The target is RNA polymerase subunit sigma-70 from Bacillaceae, possibly a single domain of it.

Target sequence: MFTERDVKKAIKGNKKAFAMIMEAEKAKIYRLAYLYVKNENDAVEIVQETVYKAFVSIHTLKNPSYLYAWLKKIAINSALDFIARQKKVTPIHAEIIEAMEAKEVAVESRLDLFHAIDQLDEKYKTIIILKYYEDLPNRDIAEILECPEGTVKSSLHRALHVLRKILREDCVNE

Starting minibinder: MTFEEKIEKLIDESVDRRFEFDKELFEKFPDLFKSEERLEKFIKEHEKRKRRMKRNLKKELLK

This is the structural model for those sequences.
Amino acid sequence: MFTERDVKKAIKGNKKAFAMIMEAEKAKIYRLAYLYVKNENDAVEIVQETVYKAFVSIHTLKNPSYLYAWLKKIAINSALDFIARQKKVTPIHAEIIEAMEAKEVAVESRLDLFHAIDQLDEKYKTIIILKYYEDLPNRDIAEILECPEGTVKSSLHRALHVLRKILREDCVNE
Amino acid sequence: MTFEEKIEKLIDESVDRRFEFDKELFEKFPDLFKSEERLEKFIKEHEKRKRRMKRNLKKELLK
């Protein structure tokens, strides 16, 4: 772990402090990235991109206590950018992902909460992940998503509504 | 099983499976941690998040 003093040093350009923070946070970034890409190599690439983006922009972090939210925002944006690049550049890669998803469903043949979460629009998926998987208060989510806390509350309500609908349809058809 | 029992089982099994995968991931990449103390702290906090996720989603998804 690292301290607020370490964050302040990194903000001022201390590379050793920055490296220490990134070493402590890589596992969390990787875990988050994996929820979006479902692939170890792609998740590693997202971690690398996130560390680079954090390095060039950490001097803009105004309050050291917001490091975790700030870093998660960079990681999520890096994951979404990666997904967008994959869709444009690798039609074969998209076909492989579709085949892997079909194989997983056929092999598992059971309901899975995270599969249901994956069916949500990316906005709703992200807010569910931040709220329940990352266990963040609505205020921190609002900071990450750059929206009013009221918007977080209403989006969360709608995301849960859609998720309930998906789960009810899956359970009825089981 | 009732709908409620199916949802509780789904939440328990899915969350357990995901968080066990996460734990294996942390243990597979020891370079992400400089000490066993840091790894143990991550696992302890991860178990707390697992329990909270189960509790909070059961509350919300069973309405």

All structures and outcomes here are computed predictions, unverified by experiment.

Is predicted binding preserved, improved or reduced by the binder replacements V15A+M53I, with the starting design as baseline?

Prediction: Greatly reduced. In the binder's second helix, Met53 lies against target Phe114, Tyr132 and Tyr133; shorter, branched isoleucine reaches only Tyr133. In the first helix, Ala15 gives up valine's light contact with target Leu113 and Phe114, and Ser14 loses its hydrogen bond to the Leu113 backbone. Either replacement could be responsible.

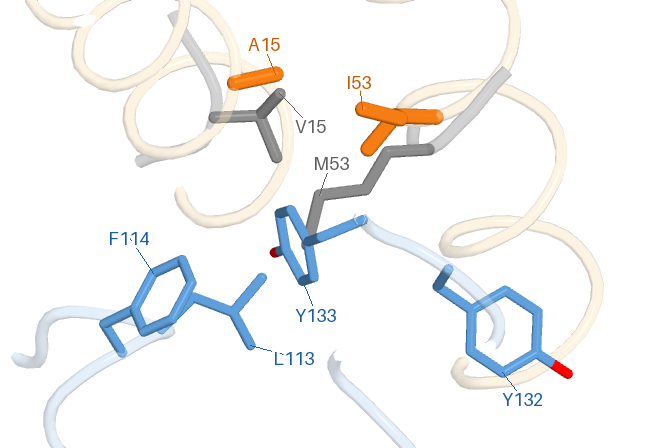
M53I and V15A near target Leu113, Phe114, Tyr132 and Tyr133, with old side chains gray, new ones orange and target residues blue. Throughout, dashed lines are the polar contacts of just the one model drawn; the text goes by what most predictions agree on, which may be fewer bonds.

What does S14H+R49K do to predicted binding?

Prediction: It weakens binding greatly. Bulkier His14 trades serine's backbone hydrogen bond for one to target Tyr133, while binder Phe19 and Asp22 lose their hold on that tyrosine, suggesting crowding. In the second helix, Lys49 drops arginine's contacts with target Glu134 and Asp135.

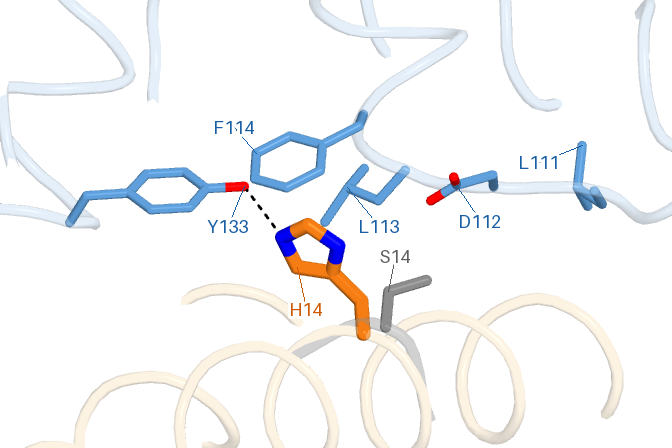
S14H near target Leu113, Phe114 and Tyr133.

Would dropping L25G+F29H from the panel mean missing a better predicted binder?

Prediction: Yes, it binds better and becomes the baseline. Leu25 in the first helix and Phe29 in the following loop both rest on target Tyr30. The replacements give that up, but His29 meets target Glu40, a plausible partner for its polar ring. Binder Arg49 also gains a hydrogen bond to the target's Tyr133 backbone.

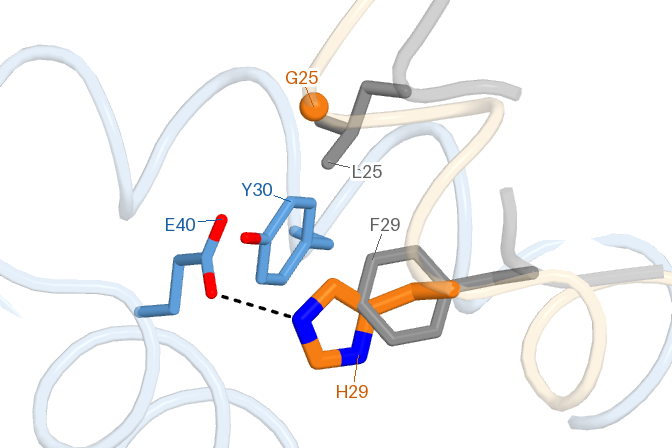
F29H and L25G near target Tyr30 and Glu40.

Is the K9L+E13K+R17L mutant predicted to be a stronger or weaker binder than the baseline?

Prediction: Much weaker. Of these first-helix residues, only Arg17 has a steady contact, a salt bridge with target Asp112. Leucine cannot form it and instead meets target Ile96, Ala99 and Met100. Leu9 makes no lasting contact, and Lys13 only grazes the target. The lost charge pair is a plausible cause.

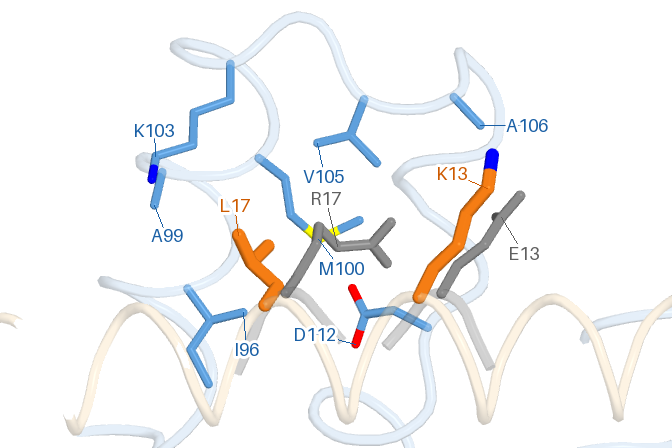
R17L and E13K near target Ile96, Ala99, Met100, Val105, Ala106 and Asp112.

Is M53L+E60W predicted to improve on the baseline?

Prediction: No, it is a large step backward. Leu53 keeps target Tyr132 and Tyr133 but, like isoleucine, misses Phe114, so methionine's reach may matter. Near the second helix's end, Trp60 retains glutamate's packing and backbone hydrogen bond but cannot form its salt bridge with target Arg164. Binder Leu57 also leaves Tyr132, perhaps displaced by the large ring.

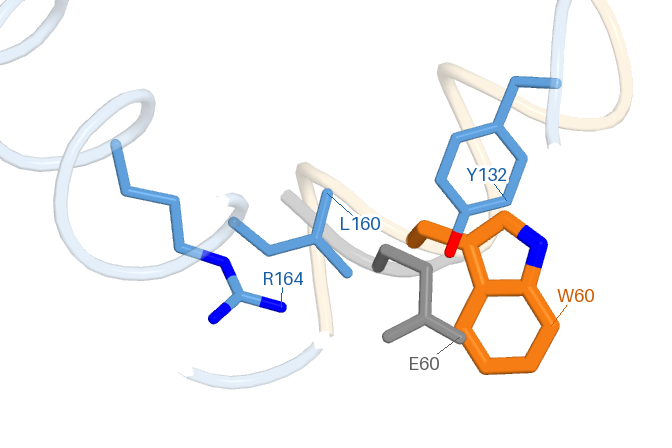
E60W near target Tyr132, Leu160 and Arg164.

Is predicted binding preserved, improved or reduced following E45D+K63A?

Prediction: Preserved, and the baseline stays. In the second helix, Asp45 forms a salt bridge with target Arg31 that glutamate lacks, while terminal Ala63 loses a faint contact with target Arg164. Binder Arg52 stops packing against target Asp135. The new charge pair brings no evident net gain.

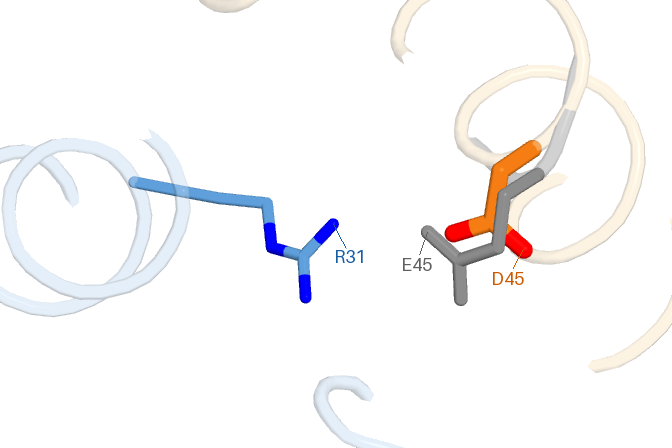
E45D near target Arg31.

What does K6A+V15A do to predicted binding?

Prediction: It weakens binding. Both first-helix positions are marginal: residue 6 brushes target Cys171 either way, and Ala15 brushes Phe114 but no longer Leu113. As in the earlier V15A mutant, binder Leu10 loses target Leu113, so valine may support the neighboring packing.

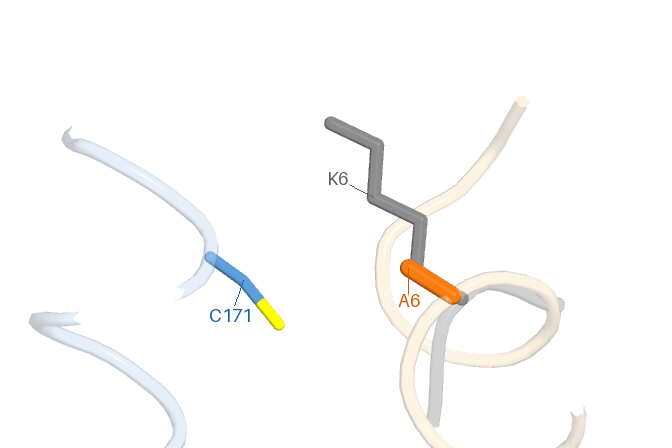
K6A near target Cys171.

Would leaving out K28R+K34P mean missing a better predicted binder?

Prediction: Yes, it binds better and is the new baseline. At the first helix's end, Arg28 turns lysine's glancing contact with target Glu40 into a salt bridge, which suits its broad, charged tip. Pro34, like lysine, only skims target Glu23, but may stiffen the loop. Their contributions cannot be separated.

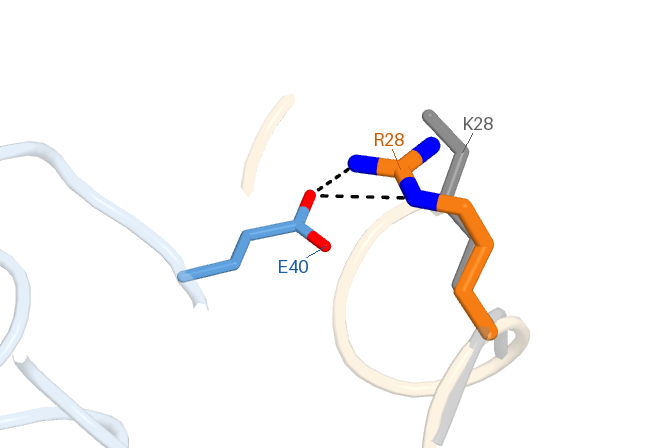
K28R near target Glu40.

Which better describes R38A+R49L: a stronger predicted binder than the baseline, or a weaker one?

Prediction: Neither; it is about equivalent and is not kept. In the second helix, Ala38 lets go of target Met1. Leu49 rests on target Asp135, losing arginine's hydrogen bond to the Tyr133 backbone but also its like-charge encounter with target Arg31, which binder His46 now hydrogen-bonds. These effects may cancel.

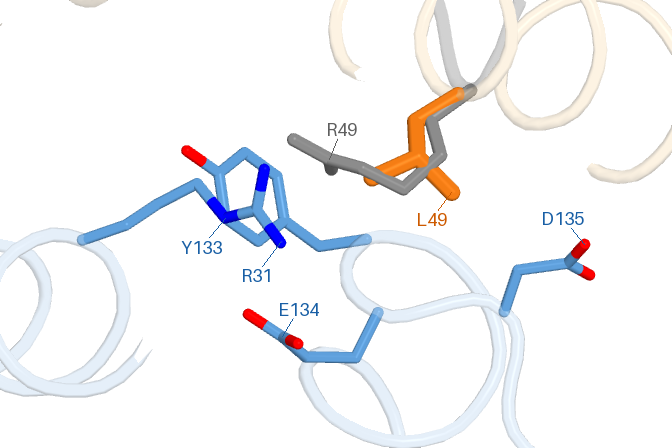
R49L near target Arg31, Tyr133, Glu134 and Asp135.

Is R18I+E60A a predicted improvement on the baseline?

Prediction: No, it is far worse. Midway along the first helix, Arg18 touches target Tyr34 and Phe114; Ile18 adds Arg31, Leu35 and Tyr133. However, binder Phe19 and Asp22 lose Tyr133, and Ser14 loses the Leu113 backbone. Ala60 keeps glutamate's packing and backbone hydrogen bond, so the likelier cause is branched isoleucine shifting the helix.

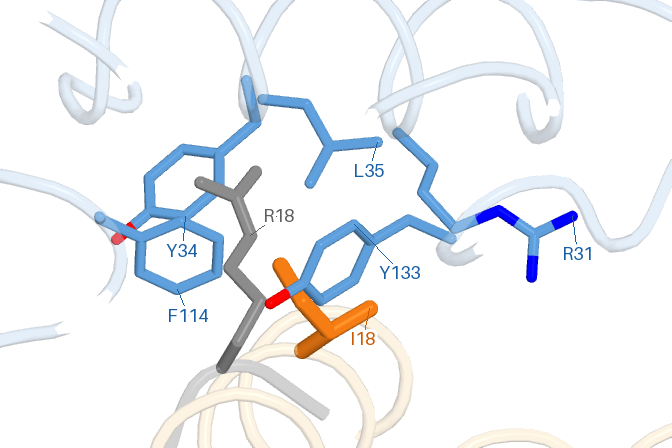
R18I near target Arg31, Tyr34, Leu35, Phe114 and Tyr133, with the old binder laid onto the new pose.

Is predicted binding preserved, improved or reduced following R18Q+F21I+R55E?

Prediction: Improved, making this the baseline. Gln18 keeps target Phe114 and exchanges Tyr34 for Leu35; a flexible, uncharged side chain may suit this largely hydrophobic patch. One turn along, Ile21 takes over phenylalanine's contact with Tyr34. Position 55 has no steady contact either way. Binder His29 and Leu32 gain target Val44 and Val47, respectively, though no single replacement can be credited.

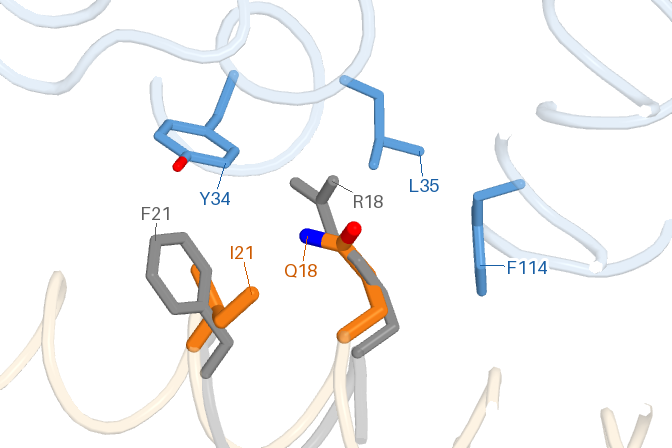
R18Q and F21I near target Tyr34, Leu35 and Phe114.

What does R38K+N56H+E60A do to predicted binding?

Prediction: Nothing notable, so the baseline stands. All three second-helix positions keep their partners: Lys38 grazes target Met1, His56 lies on Tyr132, and Ala60 holds Tyr132, Leu160 and, through its backbone, Arg164. Glutamate's charge seems dispensable, which strengthens the case against Ile18 in R18I+E60A.

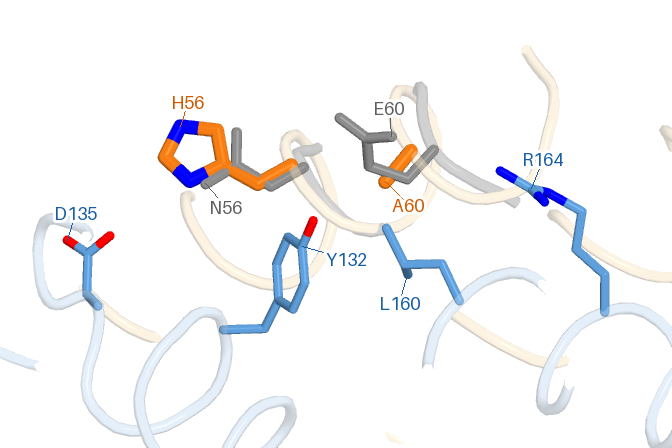
E60A and N56H near target Tyr132, Asp135, Leu160 and Arg164.

Would dropping L57K+E60W from the panel mean missing a better predicted binder?

Prediction: No, binding declines sharply. Leu57 and Glu60 both sit against target Tyr132, but the mutant cannot be placed reliably, so its contacts are unknown. A charge in leucine's place may be costly, as may tryptophan's bulk, which features in both poor mutants at this end of the helix.

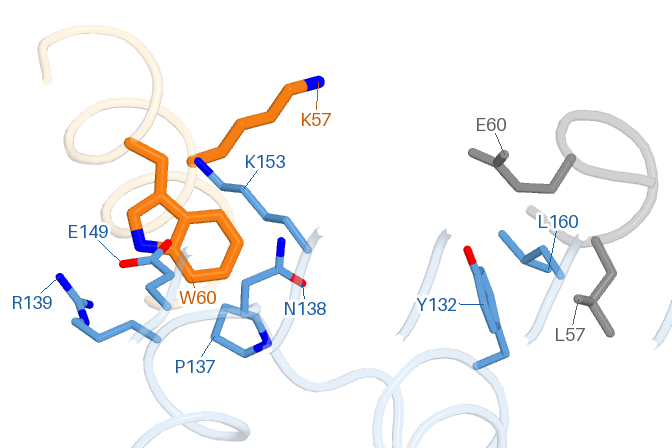
E60W and L57K near target Tyr132 and Leu160, with the mutant laid onto the earlier design's pose.

Is L10I+V15T+K63N predicted to bind more strongly or more weakly than the baseline?

Prediction: Neither; it is roughly equivalent and is not adopted. Ile10 keeps target Leu111 and Leu113, exchanging Leu167 for Asp112. Thr15, shaped like valine, retains the light contact with both Leu113 and Phe114 that alanine does not. Asn63 loses a faint contact with target Arg164. Similar shapes appear to be tolerated.

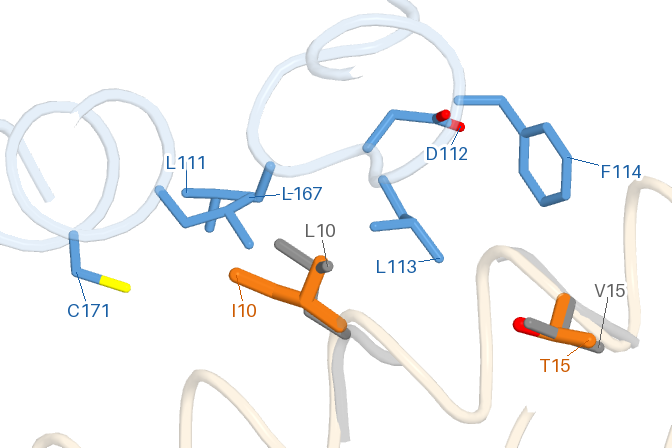
L10I and V15T near target Leu111, Leu113, Phe114 and Leu167.

Is F19Y+H29N predicted to be an advance on the baseline?

Prediction: No, it is a major setback. Tyr19 loses phenylalanine's packing against target Tyr133, perhaps because its hydroxyl fits poorly. In the loop, Asn29 keeps histidine's hydrogen bond to target Glu40 but, lacking a ring, loses Tyr30 and Val44. Binder Leu10 and Ser14 also lose their hold on target Leu113.

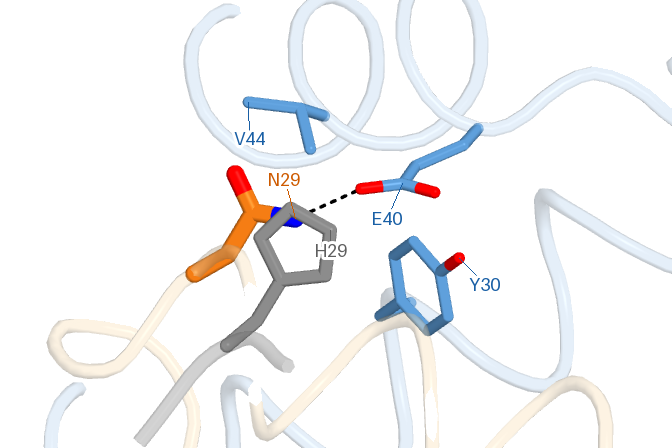
H29N near target Tyr30, Glu40 and Val44.

Is predicted binding preserved, improved or reduced following F3V+D31G+E36K?

Prediction: Preserved, leaving the baseline unchanged. At the first helix's start, small Val3 only skims target Arg168 and Cys171, where phenylalanine packs. In the loop, Gly31 replaces aspartate's faint contacts with a backbone hydrogen bond to target Lys26, possibly compensating. Position 36 has no steady contact either way.

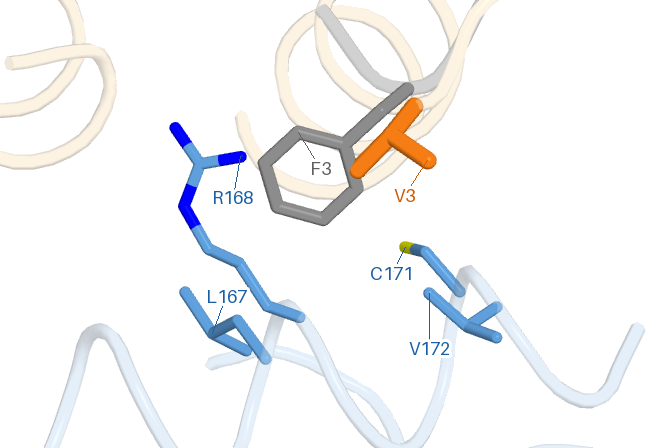
F3V near target Arg168, Cys171 and Val172.

The best design carries L25G+F29H, K28R+K34P and R18Q+F21I+R55E. It has a confidently modelled interface and is predicted to bind far better than the start.

Final sequence: MTFEEKIEKLIDESVDRQFEIDKEGFERHPDLFPSEERLEKFIKEHEKRKRRMKENLKKELLK

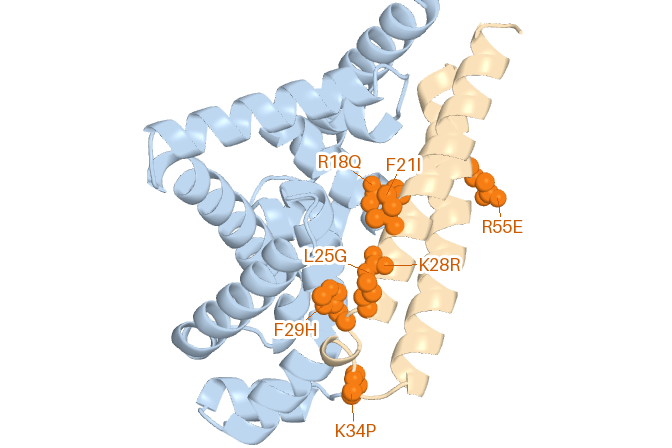
The final complex, with the target pale blue, the binder pale orange and side chains that differ from the start as orange spheres.

The predictions favor a binder that covers the target's Leu113, Phe114, Tyr132 and Tyr133, although every replacement was assessed alongside others. On the first helix, that means an aliphatic residue at 10, small Ser14 bonding to the Leu113 backbone, a valine-shaped residue at 15, and Phe19 and Asp22 engaging Tyr133. On the second, it means long, flexible Met53 and hydrophobic Leu57. Around these, the favored residues are Arg17 and Arg28 facing target Asp112 and Glu40, Gln18 and Ile21 beside target Leu35 and Tyr34, and His29, which combines ring packing with a hydrogen bond. Binder positions 3, 38, 45 and 63 appear more forgiving.

The predictions argue against bulk at binder positions 14 and 60, alanine at 15, isoleucine at 18, a shorter reach at 53 and charge at 57. New contacts seem to be worth little when they unseat the first helix from the target's Leu113 and Tyr133.